# Fitting a nanobody to the helical face of a bacterial toxin

A surface that mixes exposed hydrocarbon with charged groups poses a double problem: a binder must cover the nonpolar patches while leaving each charge either a partner or access to water. This toxin from Alphaproteobacteria presented such a site, with tryptophan, methionine and leucine lying among acidic and basic residues on helices beside a short strand.

Target sequence: MPPRKGYTLRPAARRDMENIWLYSFETWSLQKADDYLRQLQNAFSALANGTKMGRDLRAVRSGYFSSTCNSHCIFYRKTAAGIVIVRILHQRMDPTRHL

Starting nanobody: EVQLVESGGGLVQPGGSLRLSCAASGFDITNAFSSWVRQAPGKGLEWIGRIFFSGTIKYNPSLKSLVTISRDNSKNTLYLQMNSLRAEDTATYYCATEIFDDGVFGGMEYWGQGTTVTVSS

Backbone model:
Amino acid sequence: MPPRKGYTLRPAARRDMENIWLYSFETWSLQKADDYLRQLQNAFSALANGTKMGRDLRAVRSGYFSSTCNSHCIFYRKTAAGIVIVRILHQRMDPTRHL
Amino acid sequence: EVQLVESGGGLVQPGGSLRLSCAASGFDITNAFSSWVRQAPGKGLEWIGRIFFSGTIKYNPSLKSLVTISRDNSKNTLYLQMNSLRAEDTATYYCATEIFDDGVFGGMEYWGQGTTVTVSS
Repeated sequence: MPPRKGYTLRPAARRDMENIWLYSFETWSLQKADDYLRQLQNAFSALANGTKMGRDLRAVRSGYFSSTCNSHCIFYRKTAAGIVIVRILHQRMDPTRHL
Repeated sequence: EVQLVESGGGLVQPGGSLRLSCAASGFDITNAFSSWVRQAPGKGLEWIGRIFFSGTIKYNPSLKSLVTISRDNSKNTLYLQMNSLRAEDTATYYCATEIFDDGVFGGMEYWGQGTTVTVSS
């Protein structure tokens, strides 16, 4: 059977996830932070298995894709096993300064 | 085949200390957010704290002075140190984790079966 498509997070994206949760917890609540975390996880899985499509970012950086989740943009690359999440940036941040 | 197994619970006197362990298997605990949660008899779940990828820890403010969370990556084990225990700390203590490892979809939430702490004179 072919391997299931999945996702991994680069170190910077791991820090992004951590910071998003902490900000959400401090700003809203534990429940809101956990809900947002789960929305991001669901988006990662959907991008990995192809049920959600990202935008090709050739003009910004070759080989990169983006997808919006609430107030954040997920930046990723495709791999043979699925995707690798490179960054998760607030939608008002300039991706060219952070990729 | 993800498993979380808590241990270290038992009977302790007020003012005492306990260290609980949560041994993880089937995944690398550094690829997860891991939490301690407790449930007193007949009560709802109370979040104690969470340890993140970096080892950064966030505590429930009402419990911060009483508990310390730590992680031993080489043993794939999470710890909860509790001090100055009171009768109201009697509960079943669970570890829970959300995994971001390759091949585990959706960041599935996994729970251990819990370990019971009874604080009684």

Every structure and effect described here came from a computed model of the interface, not from measurement. Residues are numbered sequentially along each chain, without an antibody scheme.

At the start, binder Phe33, Trp47, Phe52 and Phe100 covered a nonpolar stretch that included target Met17, Trp21, Leu22, Phe25 and Leu37. Polar contacts reached target Arg14, Glu18, Glu26, Asp34 and Arg38. At each step a script changed the parent, the best design so far, and only an improvement was carried forward.

## 1. N31G + F33R

Here N31G + F33R sharply lowered predicted binding. In the parent's CDR1, Asn31 hydrogen-bonded to target Arg14, and Phe33 lay against target Met17, Trp21 and Leu37. The variant could not be placed reliably. Burying a charge in that nonpolar patch was a plausible cost, although the loss of Asn31 may also have mattered.

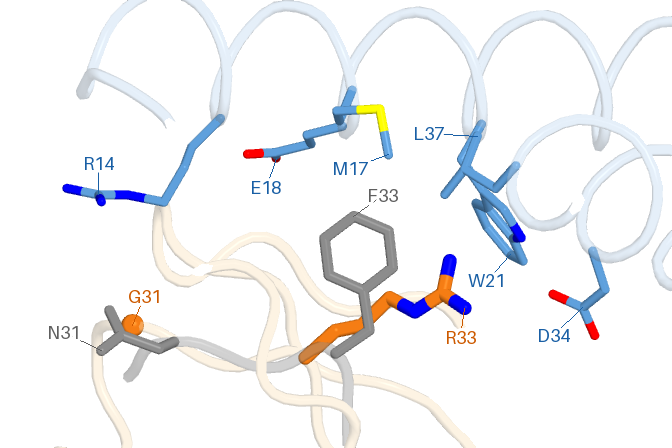
F33R and N31G beside target Arg14, Met17, Trp21 and Leu37, with old side chains gray, new ones orange and target residues blue. The close-ups each come from a single predicted structure, whose polar contacts are dashed; the text follows the consensus of the predictions, so the two can differ.

## 2. T30W + F52H

Relative to the parent, T30W + F52H greatly reduced modelled binding. Binder Thr30 had only grazed target Arg14, whereas Phe52 in CDR2 covered target Glu18, Trp21 and Leu22. No dependable arrangement emerged. Histidine may have been too polar for this surface, or tryptophan too bulky for the edge.

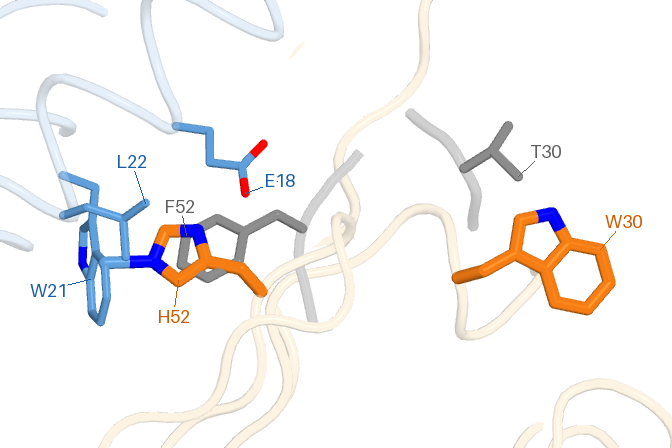
F52H and T30W, shown with target Glu18, Trp21 and Leu22.

## 3. F53L + G107A

Under F53L + G107A, interaction was predicted to be strongly disfavoured. Phe53 in CDR2 had rested on target Arg14, and Gly107 in CDR3 had brushed target Tyr7 and Gln41. The variant's placement was uncertain, and these modest contacts did not explain so large a loss.

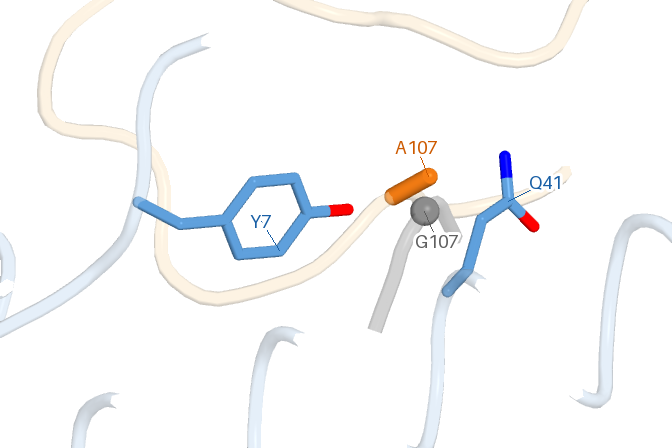
G107A near target Tyr7 and Gln41.

## 4. K58Y + E98P

Versus the parent, K58Y + E98P was predicted to bind worse. In CDR2, Tyr58 kept the lysine's contacts with target Trp21 and Leu22 but lost Phe25 and the salt bridge to Glu26. In CDR3, Pro98 gave up a salt bridge to target Arg38 and scarcely reached Gln41. Binder Phe52, Thr56 and Phe100 also lost contacts, perhaps because proline altered the loop and its seating.

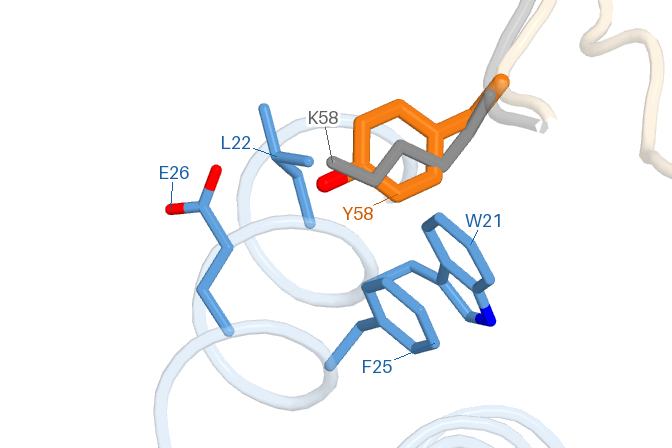
K58Y beside target Trp21, Leu22, Phe25 and Glu26.

## 5. F33H + E98Y

For F33H + E98Y, computed binding was down. Binder His33 touched target Glu18 in place of Met17, Trp21 and Leu37, while Tyr98 exchanged the salt bridge to target Arg38 for contact with Leu37 and Gln41. Binder Ser54 lost its backbone hydrogen bond to target Glu18. The tyrosine apparently could not make up for the nonpolar cover lost at position 33.

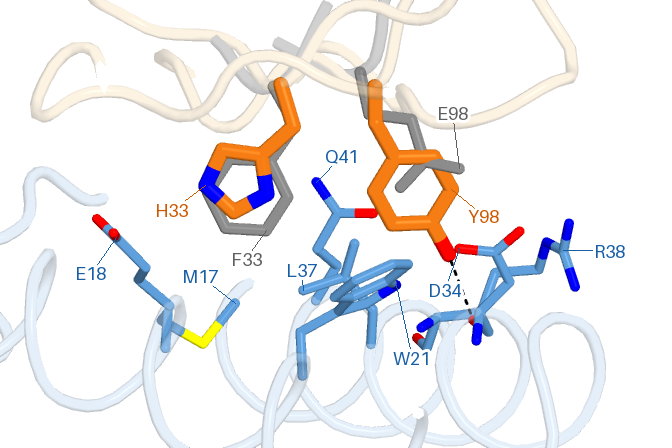
E98Y and F33H among target Met17, Glu18, Trp21, Leu37, Arg38 and Gln41.

## 6. F52N + F100Y

The pairing of F52N + F100Y with the target was modelled as highly unfavourable. Asparagine replaced the binder ring covering target Glu18, Trp21 and Leu22, while tyrosine added a hydroxyl to the CDR3 ring against target Met17, Leu37 and Gln41. Both added polarity at largely nonpolar contacts, but no trustworthy complex was available to separate their effects.

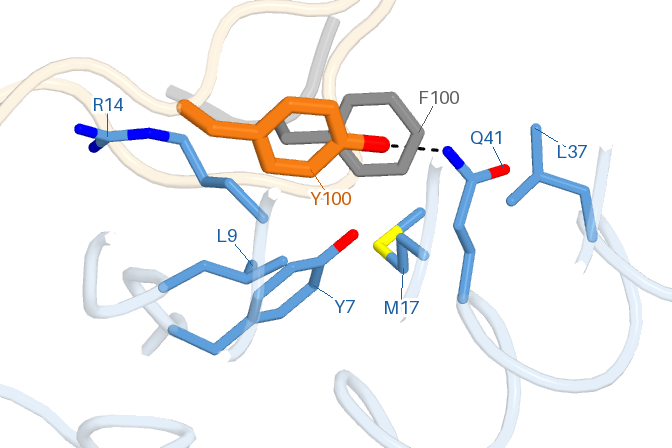
F100Y near target Met17, Leu37 and Gln41.

## 7. F100N + E109W

Here F100N + E109W lowered expected binding steeply. These CDR3 changes removed the ring against target Met17, Leu37 and Gln41 and the carboxylate paired with target Arg38. Either loss could have explained why the variant found no well-defined position.

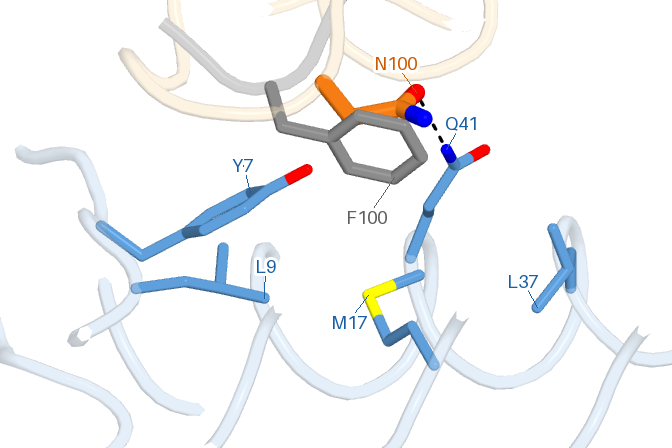
F100N beside target Met17, Leu37 and Gln41.

## 8. F52N + G107P

The predicted effect of F52N + G107P was to reduce binding greatly. Proline constrained CDR3 near target Tyr7 and Gln41, and the binding geometry was again unresolved. Polar replacements of binder Phe52 had now fared badly with different companions, suggesting that target Trp21 and Leu22 needed nonpolar cover.

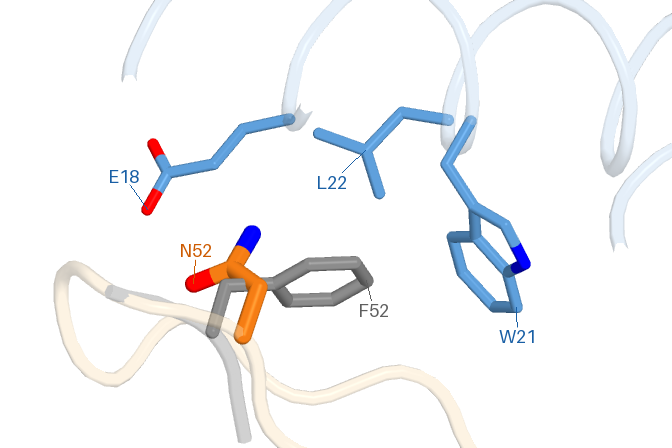
F52N facing target Glu18, Trp21 and Leu22.

## 9. F100M + G107Q

Under F100M + G107Q, modelled interaction was essentially unaffected. Binder Met100 retained target Leu37 and Gln41 but not Met17, and Gln107 made no lasting contact. A flexible nonpolar chain seemed able to stand in for the ring.

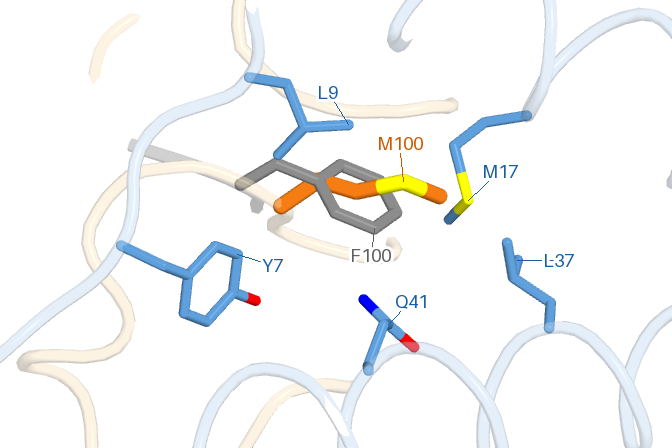
F100M near target Met17, Leu37 and Gln41.

## 10. K58V + D101E

K58V + D101E was predicted to bind about as well as the parent. Binder Val58 kept target Trp21 and Phe25 while losing Leu22 and the Glu26 salt bridge. Binder residue 101 still only skimmed target Tyr7. Binder Phe53 gained contacts with target Leu9, Met17 and Glu18, possibly offsetting losses at binder Phe52 and Thr56.

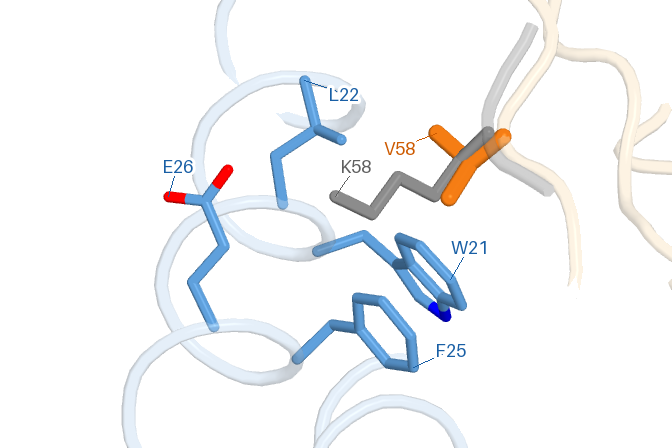
K58V beside target Trp21, Leu22, Phe25 and Glu26.

## 11. N31E + F105Q

For N31E + F105Q, predicted binding was flat. Binder Glu31 lay against target Arg14 and replaced a hydrogen bond with a salt bridge. Gln105 in CDR3 just reached target Asn42, where phenylalanine had made no stable contact. The new ion pair may have repaid little more than the cost of shedding water.

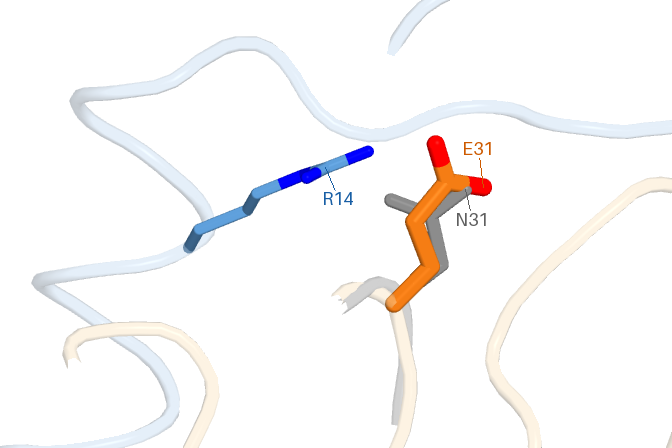
N31E next to target Arg14.

## 12. K58V + E98R

K58V + E98R was computed to be favourable, and the variant became the parent. Binder Val58 again covered target Trp21 and Phe25. Binder Arg98 lost the salt bridge to target Arg38 but extended along Leu37 and Gln41, hydrogen-bonding to the latter. Binder Phe53 gained contacts with target Leu9 and Glu18, while binder Thr56 lost its bond to Glu18.

Since K58V had been neutral alongside D101E, arginine was the likelier contributor, though it was never tested alone. Its long chain and hydrogen-bonding tip may have outweighed the nearby like charge.

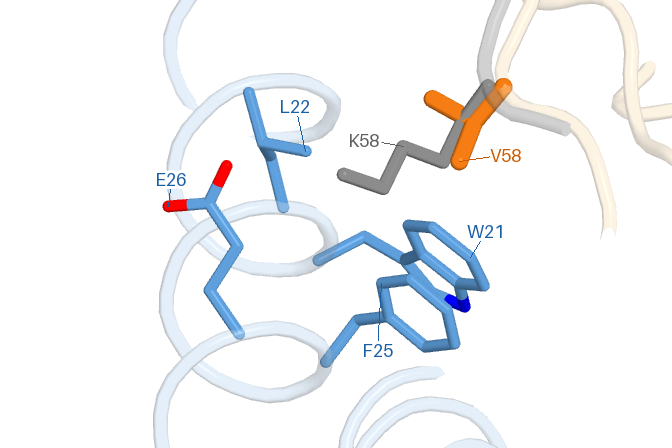
K58V with target Trp21, Leu22, Phe25 and Glu26.

## 13. S54T + F100Y

Here S54T + F100Y kept predicted binding steady. Binder Thr54 preserved serine's hydrogen bonds to target Glu18. Binder Tyr100 kept target Met17, Leu37 and Gln41, trading Leu9 for a backbone hydrogen bond with Tyr7. Binder Asp101 engaged target Leu9 and Arg14, but binder Arg98 lost its hold on Leu37 and Gln41. This tolerance of tyrosine pointed to F52N as the main problem in step 6.

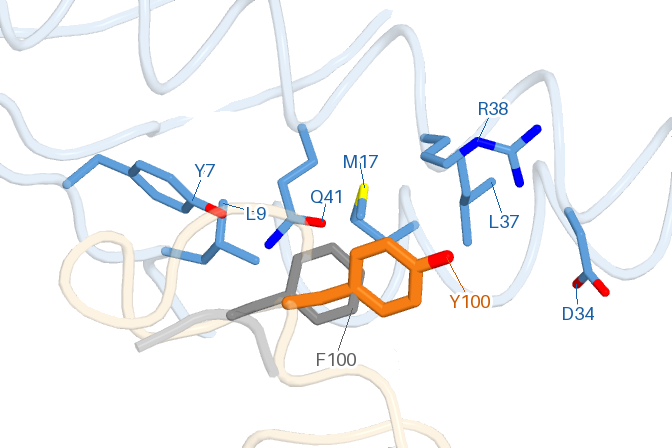
F100Y among target Tyr7, Leu9, Met17, Leu37 and Gln41.

## 14. S54R + I99Y

Relative to the parent, S54R + I99Y severely reduced computed binding. Binder Arg54 kept the backbone hydrogen bond to target Glu18 but lost the side-chain one, and lay against positively charged target Arg15. Tyr99 in CDR3 lost isoleucine's backbone hydrogen bond to target Gln41. Binder Thr30 and Phe53 also shed contacts. Repulsion and broken hydrogen bonds probably acted together.

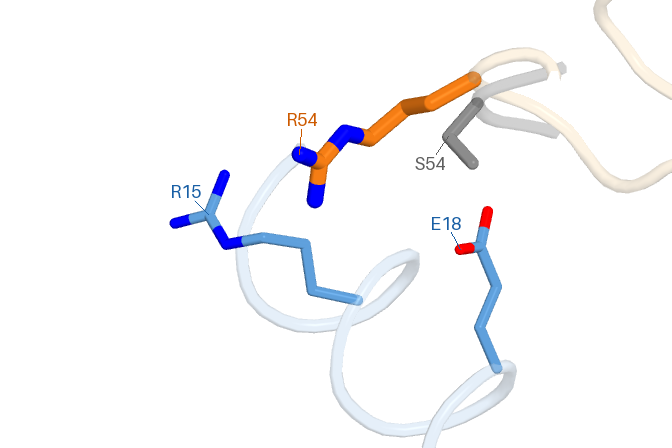
S54R near target Arg15 and Glu18.

## 15. F52L + G106E

Under F52L + G106E, interaction was predicted to be favoured, and both changes were carried forward. Binder Leu52 met target Glu18, Trp21 and Leu22, the last of which this parent's Phe52 had not reached. Glu106 in CDR3 made no persistent contact, where glycine had brushed target Gln41 and Ser45, and framework Trp47 lost target Trp21. A better fit of branched leucine against the helix was plausible, but neither change was isolated.

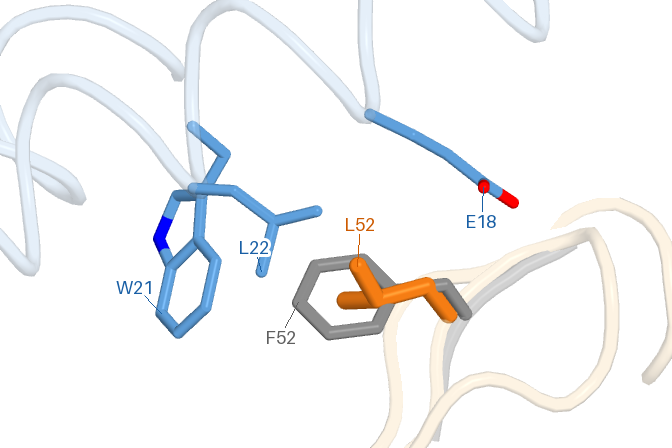
F52L facing target Glu18, Trp21 and Leu22.

## 16. F53W + G107E

Versus the new parent, F53W + G107E was expected to bind worse. Binder Trp53 retained target Arg14, Met17 and Glu18 but lost Leu9, and Glu107 lacked glycine's slight contact with target Gln41. Binder Phe105 gained a backbone hydrogen bond to target Arg4, while Asp102 left target Gly6. The larger ring may have fitted less well, or CDR3 may have shifted.

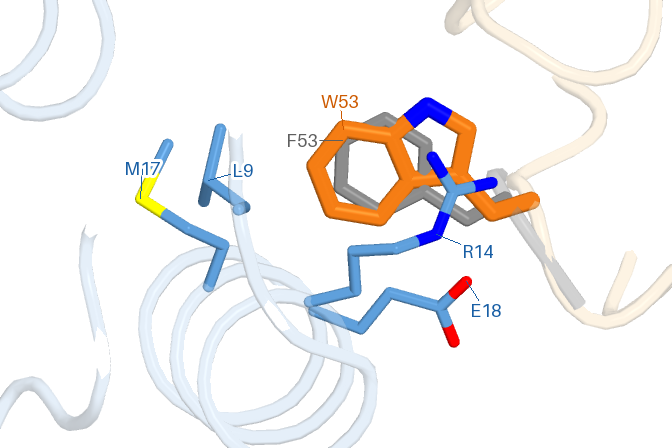
F53W among target Leu9, Arg14, Met17 and Glu18.

## 17. F33R + V58F

For F33R + V58F, modelled binding was far down. Binder Phe33 had covered target Met17, Glu18, Trp21 and Leu37, and Val58 had met target Trp21 and Phe25. As in step 1, no reliable complex resulted, strengthening the inference against arginine at position 33 without clearing Phe58.

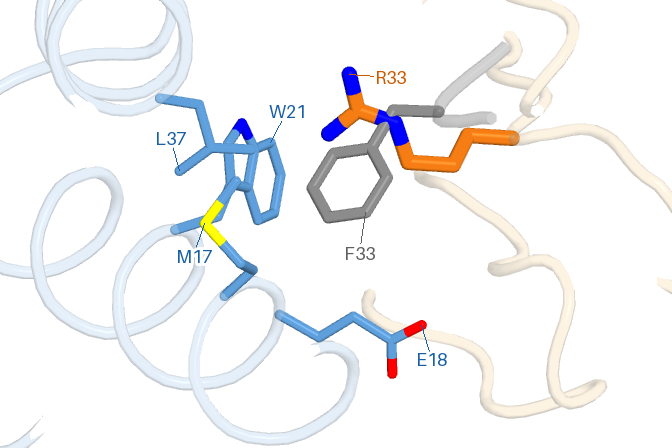
F33R beside target Met17, Glu18, Trp21 and Leu37.

## 18. G107P + M108K

G107P + M108K had essentially no predicted effect, and the parent stood. In CDR3, Pro107 contacted target Gln41 more fully than glycine had, and Lys108 grazed it where methionine had made no steady contact. Binder Phe100 gained target Phe44, while Asp102 lost target Gly6. Proline's acceptance here, albeit in a different parent, further implicated F52N in step 8.

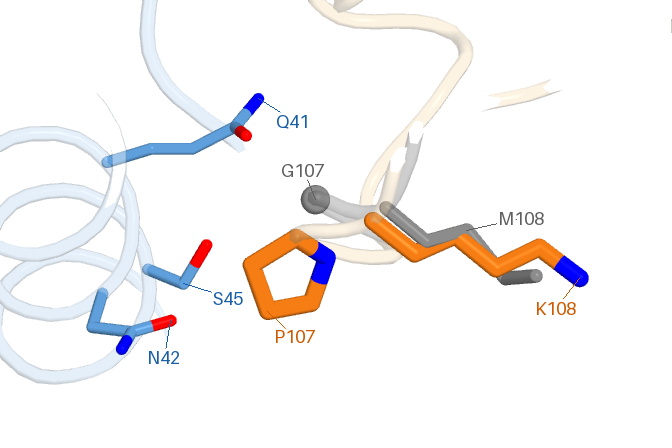
G107P and M108K near target Gln41, Asn42 and Ser45.

## The resulting design

The best design came from step 15. It carried F52L + K58V + E98R + G106E and was predicted to bind far better than the start, with a confidently modelled interface.

Final sequence: EVQLVESGGGLVQPGGSLRLSCAASGFDITNAFSSWVRQAPGKGLEWIGRILFSGTIVYNPSLKSLVTISRDNSKNTLYLQMNSLRAEDTATYYCATRIFDDGVFEGMEYWGQGTTVTVSS

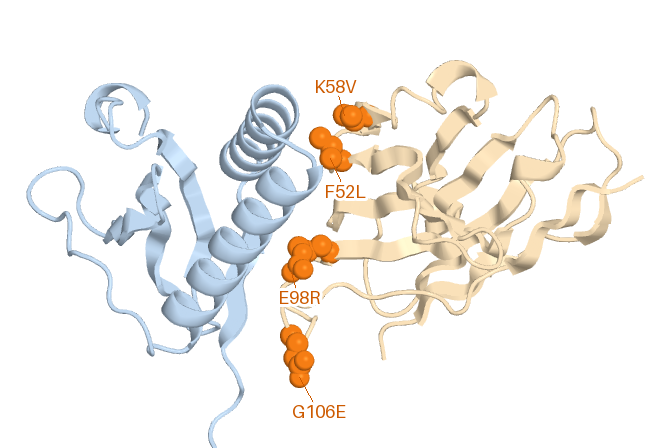
The final complex, with the target pale blue, the binder pale orange and side chains that differ from the start as orange spheres.

## What this target asks of a binder

The predictions favoured nonpolar cover over target Met17, Trp21, Leu22 and Leu37: phenylalanine at binder position 33, leucine or phenylalanine at 52, and phenylalanine at 100, where methionine and tyrosine were also tolerated. Binder Phe53 spanned target Leu9 to Glu18, while Trp47 and a compact Val58 covered target Phe25.

Around this core, they favoured a small hydroxyl side chain at binder position 54 for target Glu18, and asparagine or glutamate at 31 for target Arg14. Binder Arg50 paired with target Asp34, while a long Arg98 and the backbone at 99 hydrogen-bonded to target Gln41. The original salt bridges from binder positions 58 and 98 appeared dispensable.

Because changes came in pairs, each preference remained an inference. The predictions argued most clearly against polar or charged side chains at binder positions 33 and 52, and more tentatively against replacing Phe53, placing asparagine at 100, or bringing a positive charge at 54 close to target Arg15.